Target: gamma-crystallin S

Target sequence: LLKTEEKITFYEEKNFQGRHYDCDCDCADFHIYLNRCNSIRVEGGTWAVYERPNFAGHVYILPQGEYPEYQRWMGLNDRLSSCRAIHLPRGAQYKLQIFEKGDFNGQMHETTQDCPSIMEQFHMREIHSCKVLEGIWIFYELPNYRGRQYLLDKTEYRKPIDWGAVSPAVQSFRRIVE

Starting binder, a 64-residue minibinder: NPDQEYIEEELEMILLELETLMRTRRRMRESGGGEDDEDDEEMMEALEEEIAELMRAAIRLLQQ

Predicted complex (target, then binder):
Amino acid sequence: LLKTEEKITFYEEKNFQGRHYDCDCDCADFHIYLNRCNSIRVEGGTWAVYERPNFAGHVYILPQGEYPEYQRWMGLNDRLSSCRAIHLPRGAQYKLQIFEKGDFNGQMHETTQDCPSIMEQFHMREIHSCKVLEGIWIFYELPNYRGRQYLLDKTEYRKPIDWGAVSPAVQSFRRIVE
Amino acid sequence: NPDQEYIEEELEMILLELETLMRTRRRMRESGGGEDDEDDEEMMEALEEEIAELMRAAIRLLQQ
């Protein structure tokens, strides 16, 4: 059976109307092709789509599916400018360390599982630094995987701005799984 | 009405996120003058911009 190719299509208008831009690989700046994005089809793969060029600004993680208006990816407006496909090896493993204070100080907790509430599970109100030891993870500003999302690759993050956050308020997180 | 229910859900999310960020802003102001002032100033500027963006998004939803 043929492997499903990674593919995402951005449309200027709602309900998959208007001009469109097809993409099957990372794109650092598609704003020159598309002035606005009001609907998306993800035909293959899971994609990170970004508000600004060069994978900057708000990010939204979109599994395969149809998104007929920007509210469906929890976007605040119709501005998207870059995207990349998320690649995970088969049998991916997951390990995350979260820290009470910046620069990997204070109380530490290690986990391999999704967390719908860091307050209930770890008695923490915020995350000030973290290490992604295995896998790719999503931080959410609110409990139960809601609110602003942040995509965390396998690396170390000394403070919230290193993962793009304006606040240490991360209250849930989960793995990106295939 | 699914469209109306979705708009109400999005507005609720924006308001919850605003509450969270405003609480963070208050805490940063109460602890002002910390050891890492340059990083705190950059983070405060980004926080203020995010709050403004959320307010604009809420207004757009209410005008629908």
């Amino acid at each position: 059976l043929l492997k499903t190719e990674e593919k995402i299509t951005f449309y200027e208008e709602k309900n998959f109307q208007g001009r469109h831009y097809d993409c099957d690989c990372d794109c650092a700046d598609f704003h020159i092709y598309l002035n606005r994005c009001n609907s998306i089809r993800v035909e293959g793969g899971t994609w990170a789509v970004y508000e600004r060029p060069n994978f900057a600004g708000h990010v939204y993680i979109l599994p395969q599916g149809e998104y007929p208006e920007y509210q469906r990816w929890m976007g605040l407006n119709d501005r998207l400018s870059s995207c990349r496909a998320i690649h995970l090896p088969r049998g991916a493993q997951y390990k995350l360390q979260i820290f009470e204070k910046g620069d990997f100080n204070g109380q530490m907790h290690e986990t391999t599982q999704d967390c719908p509430s860091i307050m209930e599970q770890f008695h923490m109100r915020e995350i000030h630094s973290c290490k992604v030891l295995e896998g790719i993870w999503i931080f959410y500003e609110l409990p139960n995987y809601r609110g602003r999302q942040y995509l965390l690759d396998k690396t170390e993050y000394r403070k919230p701005i290193d993962w793009g956050a304006v606040s240490p308020a991360v209250q849930s997180f989960r793995r990106i799984v295939e | 009405n699914p469209d109306q229910e979705y708009i109400e859900e999005e507005l609720e999310m924006i308001l919850l996120e605003l509450e969270t960020l405003m609480r963070t802003r208050r805490r940063m102001r109460e602890s002002g003058g910390g050891e890492d002032d340059e990083d705190d100033e950059e983070m405060m500027e980004a926080l203020e911009e995010e709050i403004a963006e959320l307010m604009r998004a809420a207004i757009r939803l209410l005008q629908q």

Every structure, gain, loss and tie described here was computed, and none of it was measured.

## Variant 1: R27M, E53D

Predicted binding outlook for R27M with E53D: likely negative. The template stayed as it was. In the template, R27, midway along the binder's first helix, formed a salt bridge with target E126, although target R125 put a like charge nearby. E53, on the second helix, only grazed target N77. Methionine cannot keep the salt bridge, which may have contributed, but the model gave no reliable placement for the variant. The two substitutions cannot be separated.

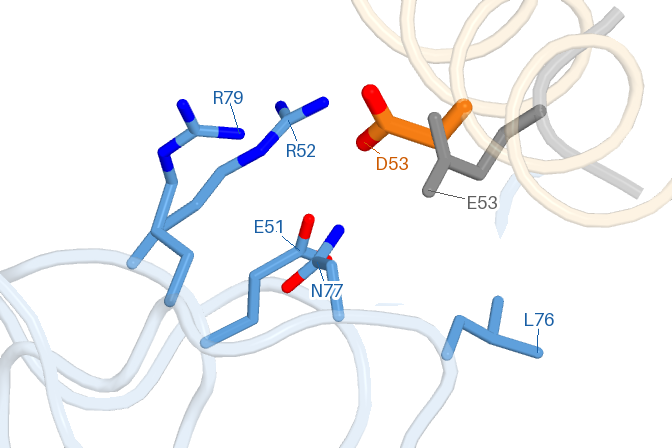
Close-up of E53D, with the old side chain in gray, the new one in orange and target residues E51, R52, L76, N77 and R79 in blue. The close-ups each come from a single predicted structure, whose polar contacts are dashed; only those that persist from model to model count as bonds in the text.

## Variant 2: E10A, M43W

The predicted affinity of the E10A, M43W variant probably stayed level with the running best, so neither substitution was carried forward. E10, on the first helix, had made only light contact with target Q71, G75 and L76. M43, near the start of the second helix, had packed against target P160, V166 and S167. Alanine removed a charged side chain, while tryptophan put a bulky aromatic ring in place of a flexible one. With no trustworthy pose, the contacts could not explain the tie.

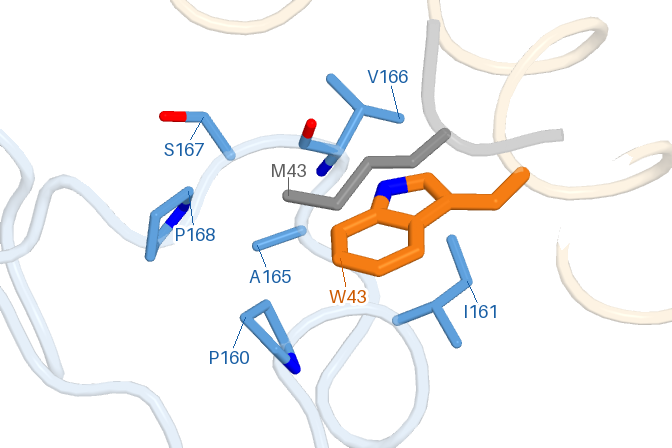
Close-up of M43W, with target residues P160, I161, A165, V166, S167 and P168.

## Variant 3: D3R, T20I

According to the prediction, D3R with T20I made the binder better at holding the target, and the pair became the new template. D3, near the start of the first helix, had placed its negative charge close to target E69. R3 formed a salt bridge with that glutamate instead, though it also sat near positively charged target K14. At position 20, farther along the same helix, isoleucine touched target E141, L142, S167 and A169 as lightly as threonine had touched most of them. E50 lost its packing on target R148. The charge reversal at position 3 is a plausible reason for the gain, but the pair was not split.

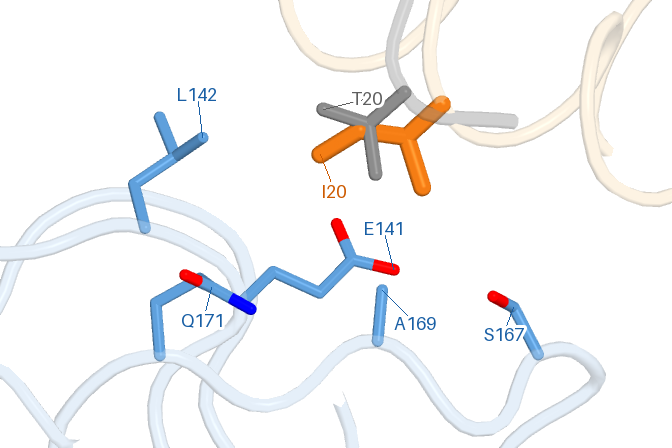
Close-up of T20I, with target residues E141, L142, S167, A169 and Q171.

## Variant 4: R27K, A57F

Predicted binding outlook for R27K with A57F: likely negative. The template was kept. R27 had held its salt bridge with target E126, and A57, on the second helix, had packed its small side chain against target L76. Lysine preserved the positive charge, so loss of charge cannot be the reason here. Phenylalanine is much larger than alanine and may have been hard to fit beside L76. That remains a guess, because the modelled pose was again unreliable.

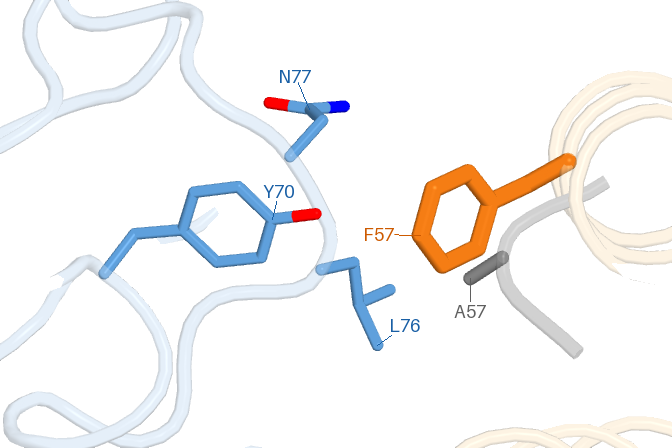
Close-up of A57F, with target residues Y70, L76 and N77.

## Variant 5: L47A

The predicted affinity of the L47A variant probably stayed level with the running best, and the template did not change. L47, on the second helix, had packed against target V166. The smaller alanine still brushed that valine, but with less nonpolar surface. Elsewhere, R3 lost its salt bridge with target E69 and moved away from K14. The contacts alone do not show why these losses cost so little.

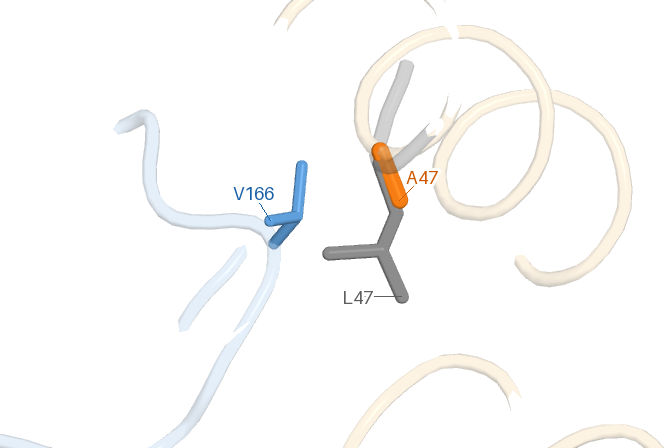
Close-up of L47A, with target residue V166.

## Variant 6: M22K

According to the prediction, M22K made the binder no better or worse at holding the target, and it was not carried forward. M22, on the first helix, had no steady contact with the target, and neither did K22. A substitution that touches nothing would be expected to matter little. Around it, E17 gained packing on target G147 while R3 lost its salt bridge with E69.

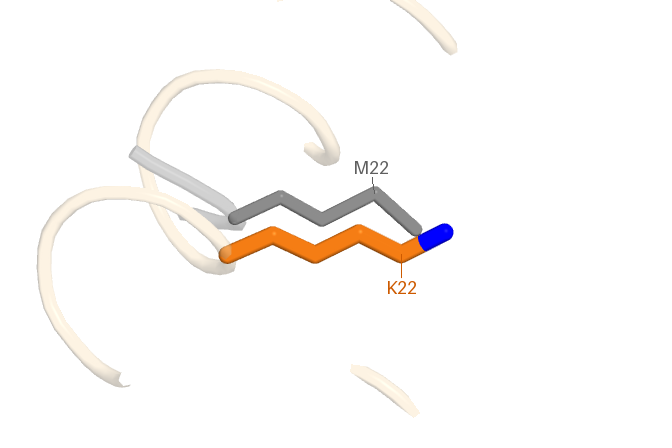
Close-up of M22K, with no target residue close enough to be drawn.

## Variant 7: R60Y

Predicted binding outlook for R60Y: likely negative. The template was retained. R60, near the end of the second helix, had made an H-bond to the backbone of target L76. Y60 lost that bond and only skimmed target Y70, while M13 on the first helix lost its packing on target M74. As R60Y was tested alone, the drop can be tied to this substitution, and the missing H-bond is a likely contributor.

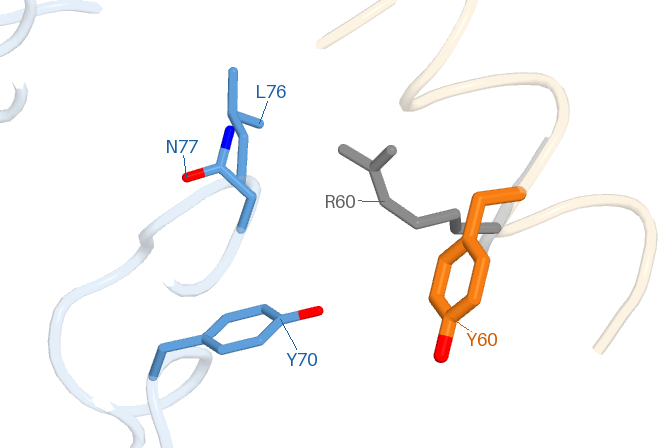
Close-up of R60Y, with target residues Y70, L76 and N77.

## Variant 8: E10D, A57L

The predicted affinity of the E10D, A57L variant probably stayed level with the running best, leaving the template in place. E10 had packed on target Q71. The shorter D10 kept the negative charge, packed on target Y70 and Q71, and formed H-bonds to both. At position 57, leucine touched target L76 and N77 only lightly, where alanine had packed on L76. Y6 gained an H-bond to target E69, but R3 lost its salt bridge with the same residue and M13 lost its packing on M74. Gains and losses may have offset one another.

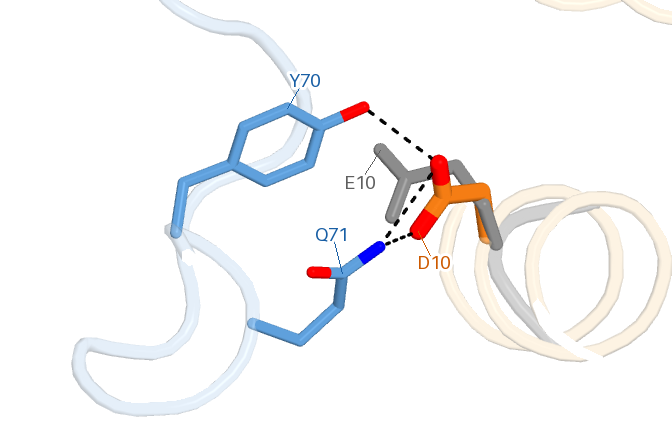
Close-up of E10D, with the old binder laid onto the new pose and target residues Y70 and Q71 shown.

## Variant 9: Y6I, D39E

According to the prediction, Y6I with D39E made the binder no better or worse at holding the target, and the template stood. Y6, on the first helix, had packed on target Q71 and R72, whereas I6 kept no steady contact. D39, at the start of the second helix, had a salt bridge with target K159, and E39 preserved it with the same charge. R3 also lost its salt bridge with target E69. The contacts do not explain why losing the tyrosine's packing left the ranking level.

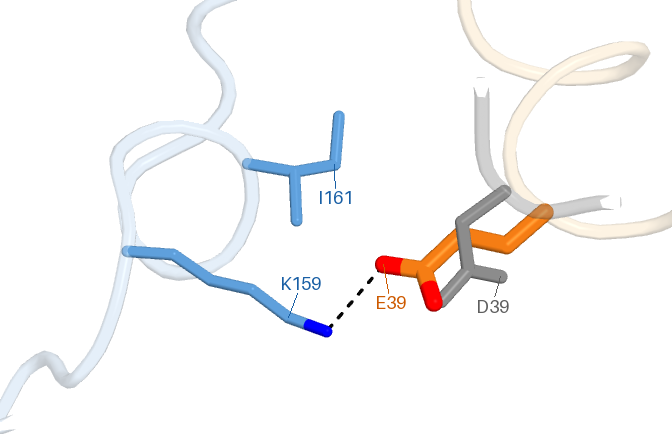
Close-up of D39E, with target residues K159 and I161.

## Variant 10: Y6F, E10F

Predicted binding outlook for Y6F with E10F: likely strongly positive. Both substitutions entered the template. F6 kept the tyrosine's packing on target Q71 and R72 without its hydroxyl group. One helical turn along, E10 had packed only on Q71, while F10 covered both Q71 and M74. E17 also gained packing on target G147. The larger nonpolar surface at position 10 probably helped, but the two substitutions were never tested apart.

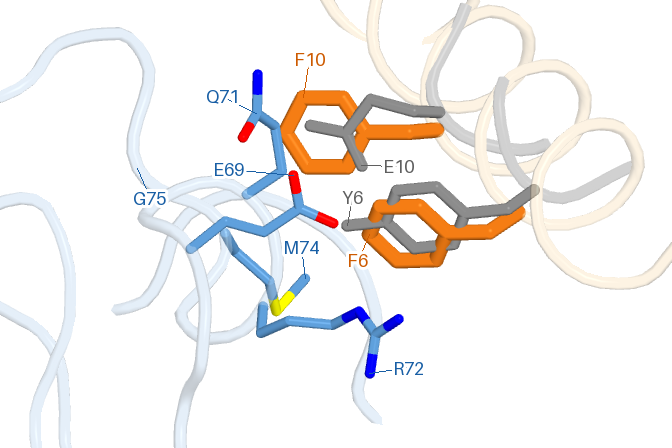
Close-up of Y6F and E10F, with target residues E69, Q71, R72, M74 and G75.

## Variant 11: R3D, I20D

The predicted affinity of the R3D, I20D variant probably sank far below the running best, and the template was unchanged. R3 had paired with target E69, despite lying near positively charged K14 and R72. D3 lost that salt bridge and only grazed R72. I20 had packed on target A169. D20 gained an H-bond to target S167 but brought its negative charge close to E141. Added negative charge near acidic target residues probably hurt, though the share owed to each position is unknown.

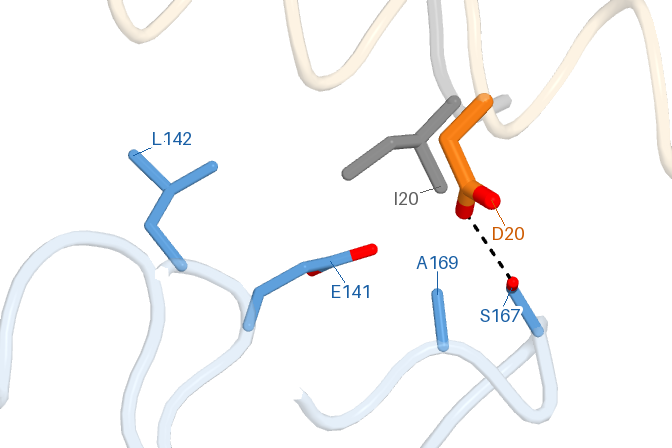
Close-up of I20D, with target residues E141, L142, S167 and A169.

## Variant 12: R3K, E17R

According to the prediction, R3K with E17R made the binder no better or worse at holding the target, so neither was kept. K3 preserved the salt bridge with target E69. E17, on the first helix, had sat near like-charged target E141, packed on L142 and G147, and made an H-bond to the backbone of R148. R17 formed a salt bridge with E141 and packed on E141, L142 and R148, but its positive charge also lay beside that arginine. M43 lost its packing on target I161. The new salt bridge brought no visible net gain.

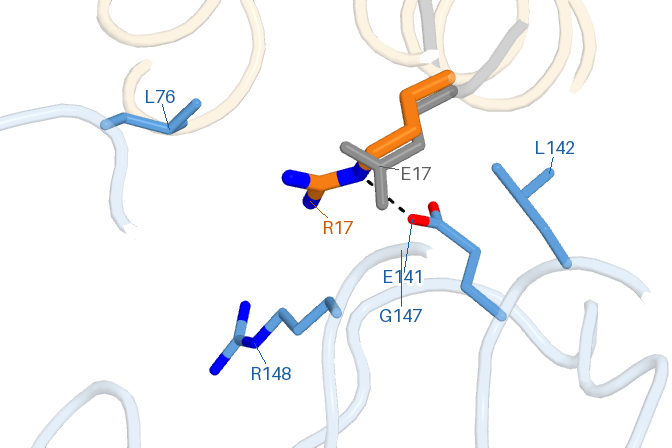
Close-up of E17R, with target residues L76, E141, L142, G147 and R148.

## Variant 13: E17M

Predicted binding outlook for E17M: likely positive. It became the new template. M17 gave up the glutamate's packing and H-bond, touching target E141 only lightly, and the whole pose shifted. F6 and E9 gained packing on target M74, and E9 also packed on R146. In exchange, R3 lost its salt bridge with E69, F6 its packing on R72, and F10 its packing on Q71. Removing a negative charge beside E141 may have helped, but E17R did that too without a gain, so the contacts leave the improvement only partly explained.

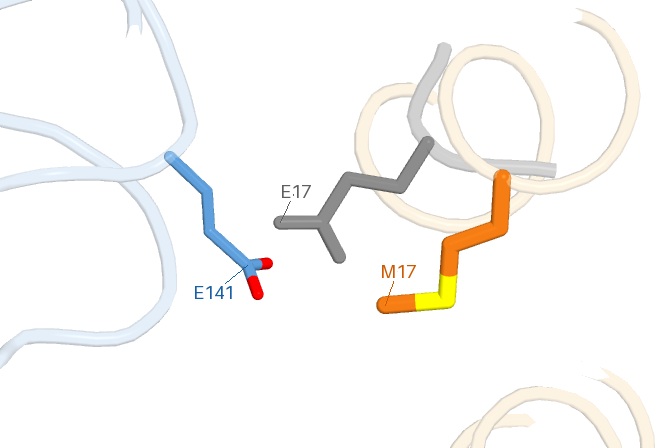
Close-up of E17M, with the old binder laid onto the new pose and target residue E141 shown.

## Variant 14: L16A, E50Q

The predicted affinity of the L16A, E50Q variant probably rose above the running best, and both substitutions were carried forward. L16, on the first helix, had packed on target E141 and A169, while the smaller A16 packed on L142. On the second helix, E50 had formed a salt bridge with target R148. Q50 replaced it with an H-bond and also packed on H58. The pose shifted again: R3 recovered its salt bridge with E69 and F6 its packing on R72, while F6 and E9 left M74. The contacts do not show which substitution mattered more.

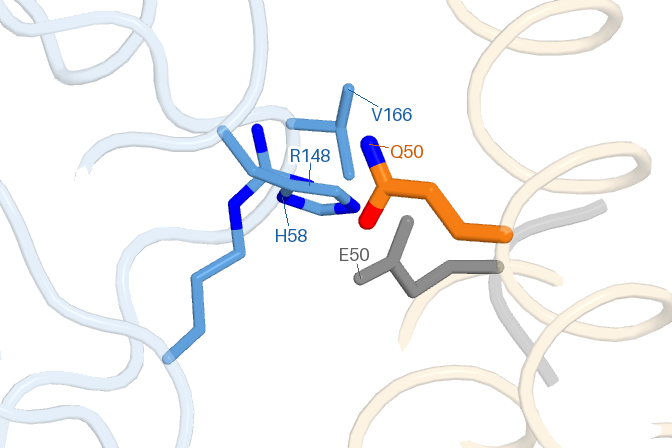
Close-up of E50Q, with target residues H58, R148 and V166.

## Variant 15: M43A, L61A

According to the prediction, M43A with L61A made the binder much worse at holding the target, and the template was kept. M43 had packed on target V166, which A43 barely reached. L61, near the end of the second helix, had only grazed target Q71, and A61 had no steady contact. The pose shifted, costing F6 its packing on R72 and F10 its packing on Q71. Lost nonpolar surface is a reasonable explanation, but the pair leaves the main cause open.

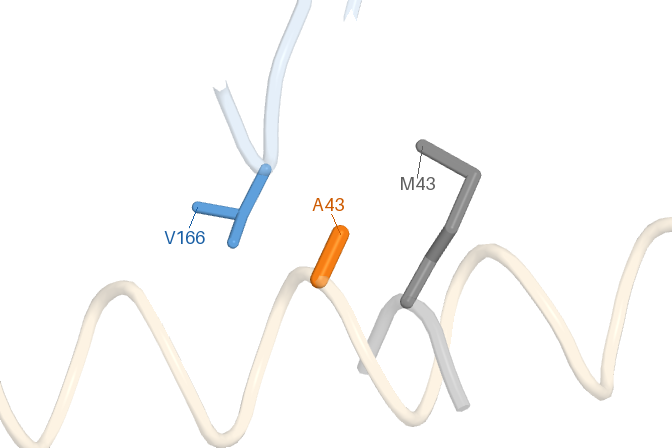
Close-up of M43A, with the old binder laid onto the new pose and target residue V166 shown.

## Final design

The best design was the template from variant 14, predicted to be far better than the start. It carried D3R, Y6F, E10F, L16A, E17M, T20I and E50Q.

Final sequence: NPRQEFIEEFLEMILAMLEILMRTRRRMRESGGGEDDEDDEEMMEALEEQIAELMRAAIRLLQQ

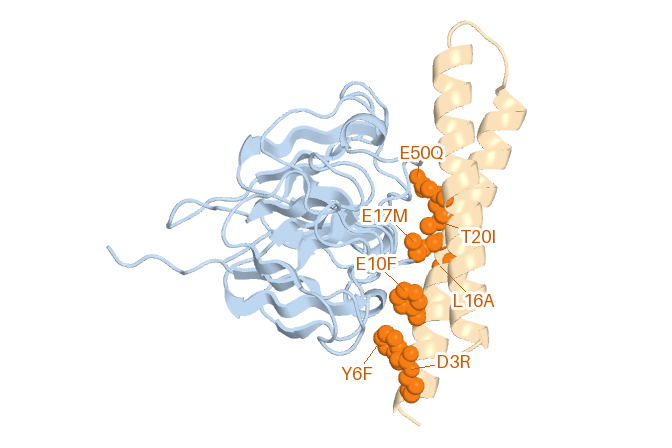
The whole final complex, with the target in pale blue, the binder in pale orange and the side chains that differ from the start as orange spheres.

## What this target wants from a binder

The predictions favor a first helix that begins with a positive charge and continues with nonpolar side chains. Position 3 suits arginine, facing target E69. Lysine held the same salt bridge, while aspartate appeared only in a far worse pair. Phenylalanines at 6 and 10, over Q71, R72 and M74, came with the largest single gain, though only as a pair. Methionine at 17 is the better-supported choice, having won alone. Isoleucine at 20 is favored over aspartate, with the doubt that both arrived in pairs.

On the second helix, R60 deserves keeping for its H-bond to the backbone of L76, since tyrosine alone did worse. M43 should probably stay large and nonpolar, as alanine featured in a heavy loss. L47 tolerated alanine. Glutamine at 50 sits well in the best design, but its own effect is unproven. R27 is best left alone: methionine and lysine both sat in losing pairs.

The main things to avoid are extra negative charge near E69 and E141, and, more tentatively, a bulky ring at 57. A new salt bridge is no guarantee of a gain, and lost contacts did not always lower the ranking.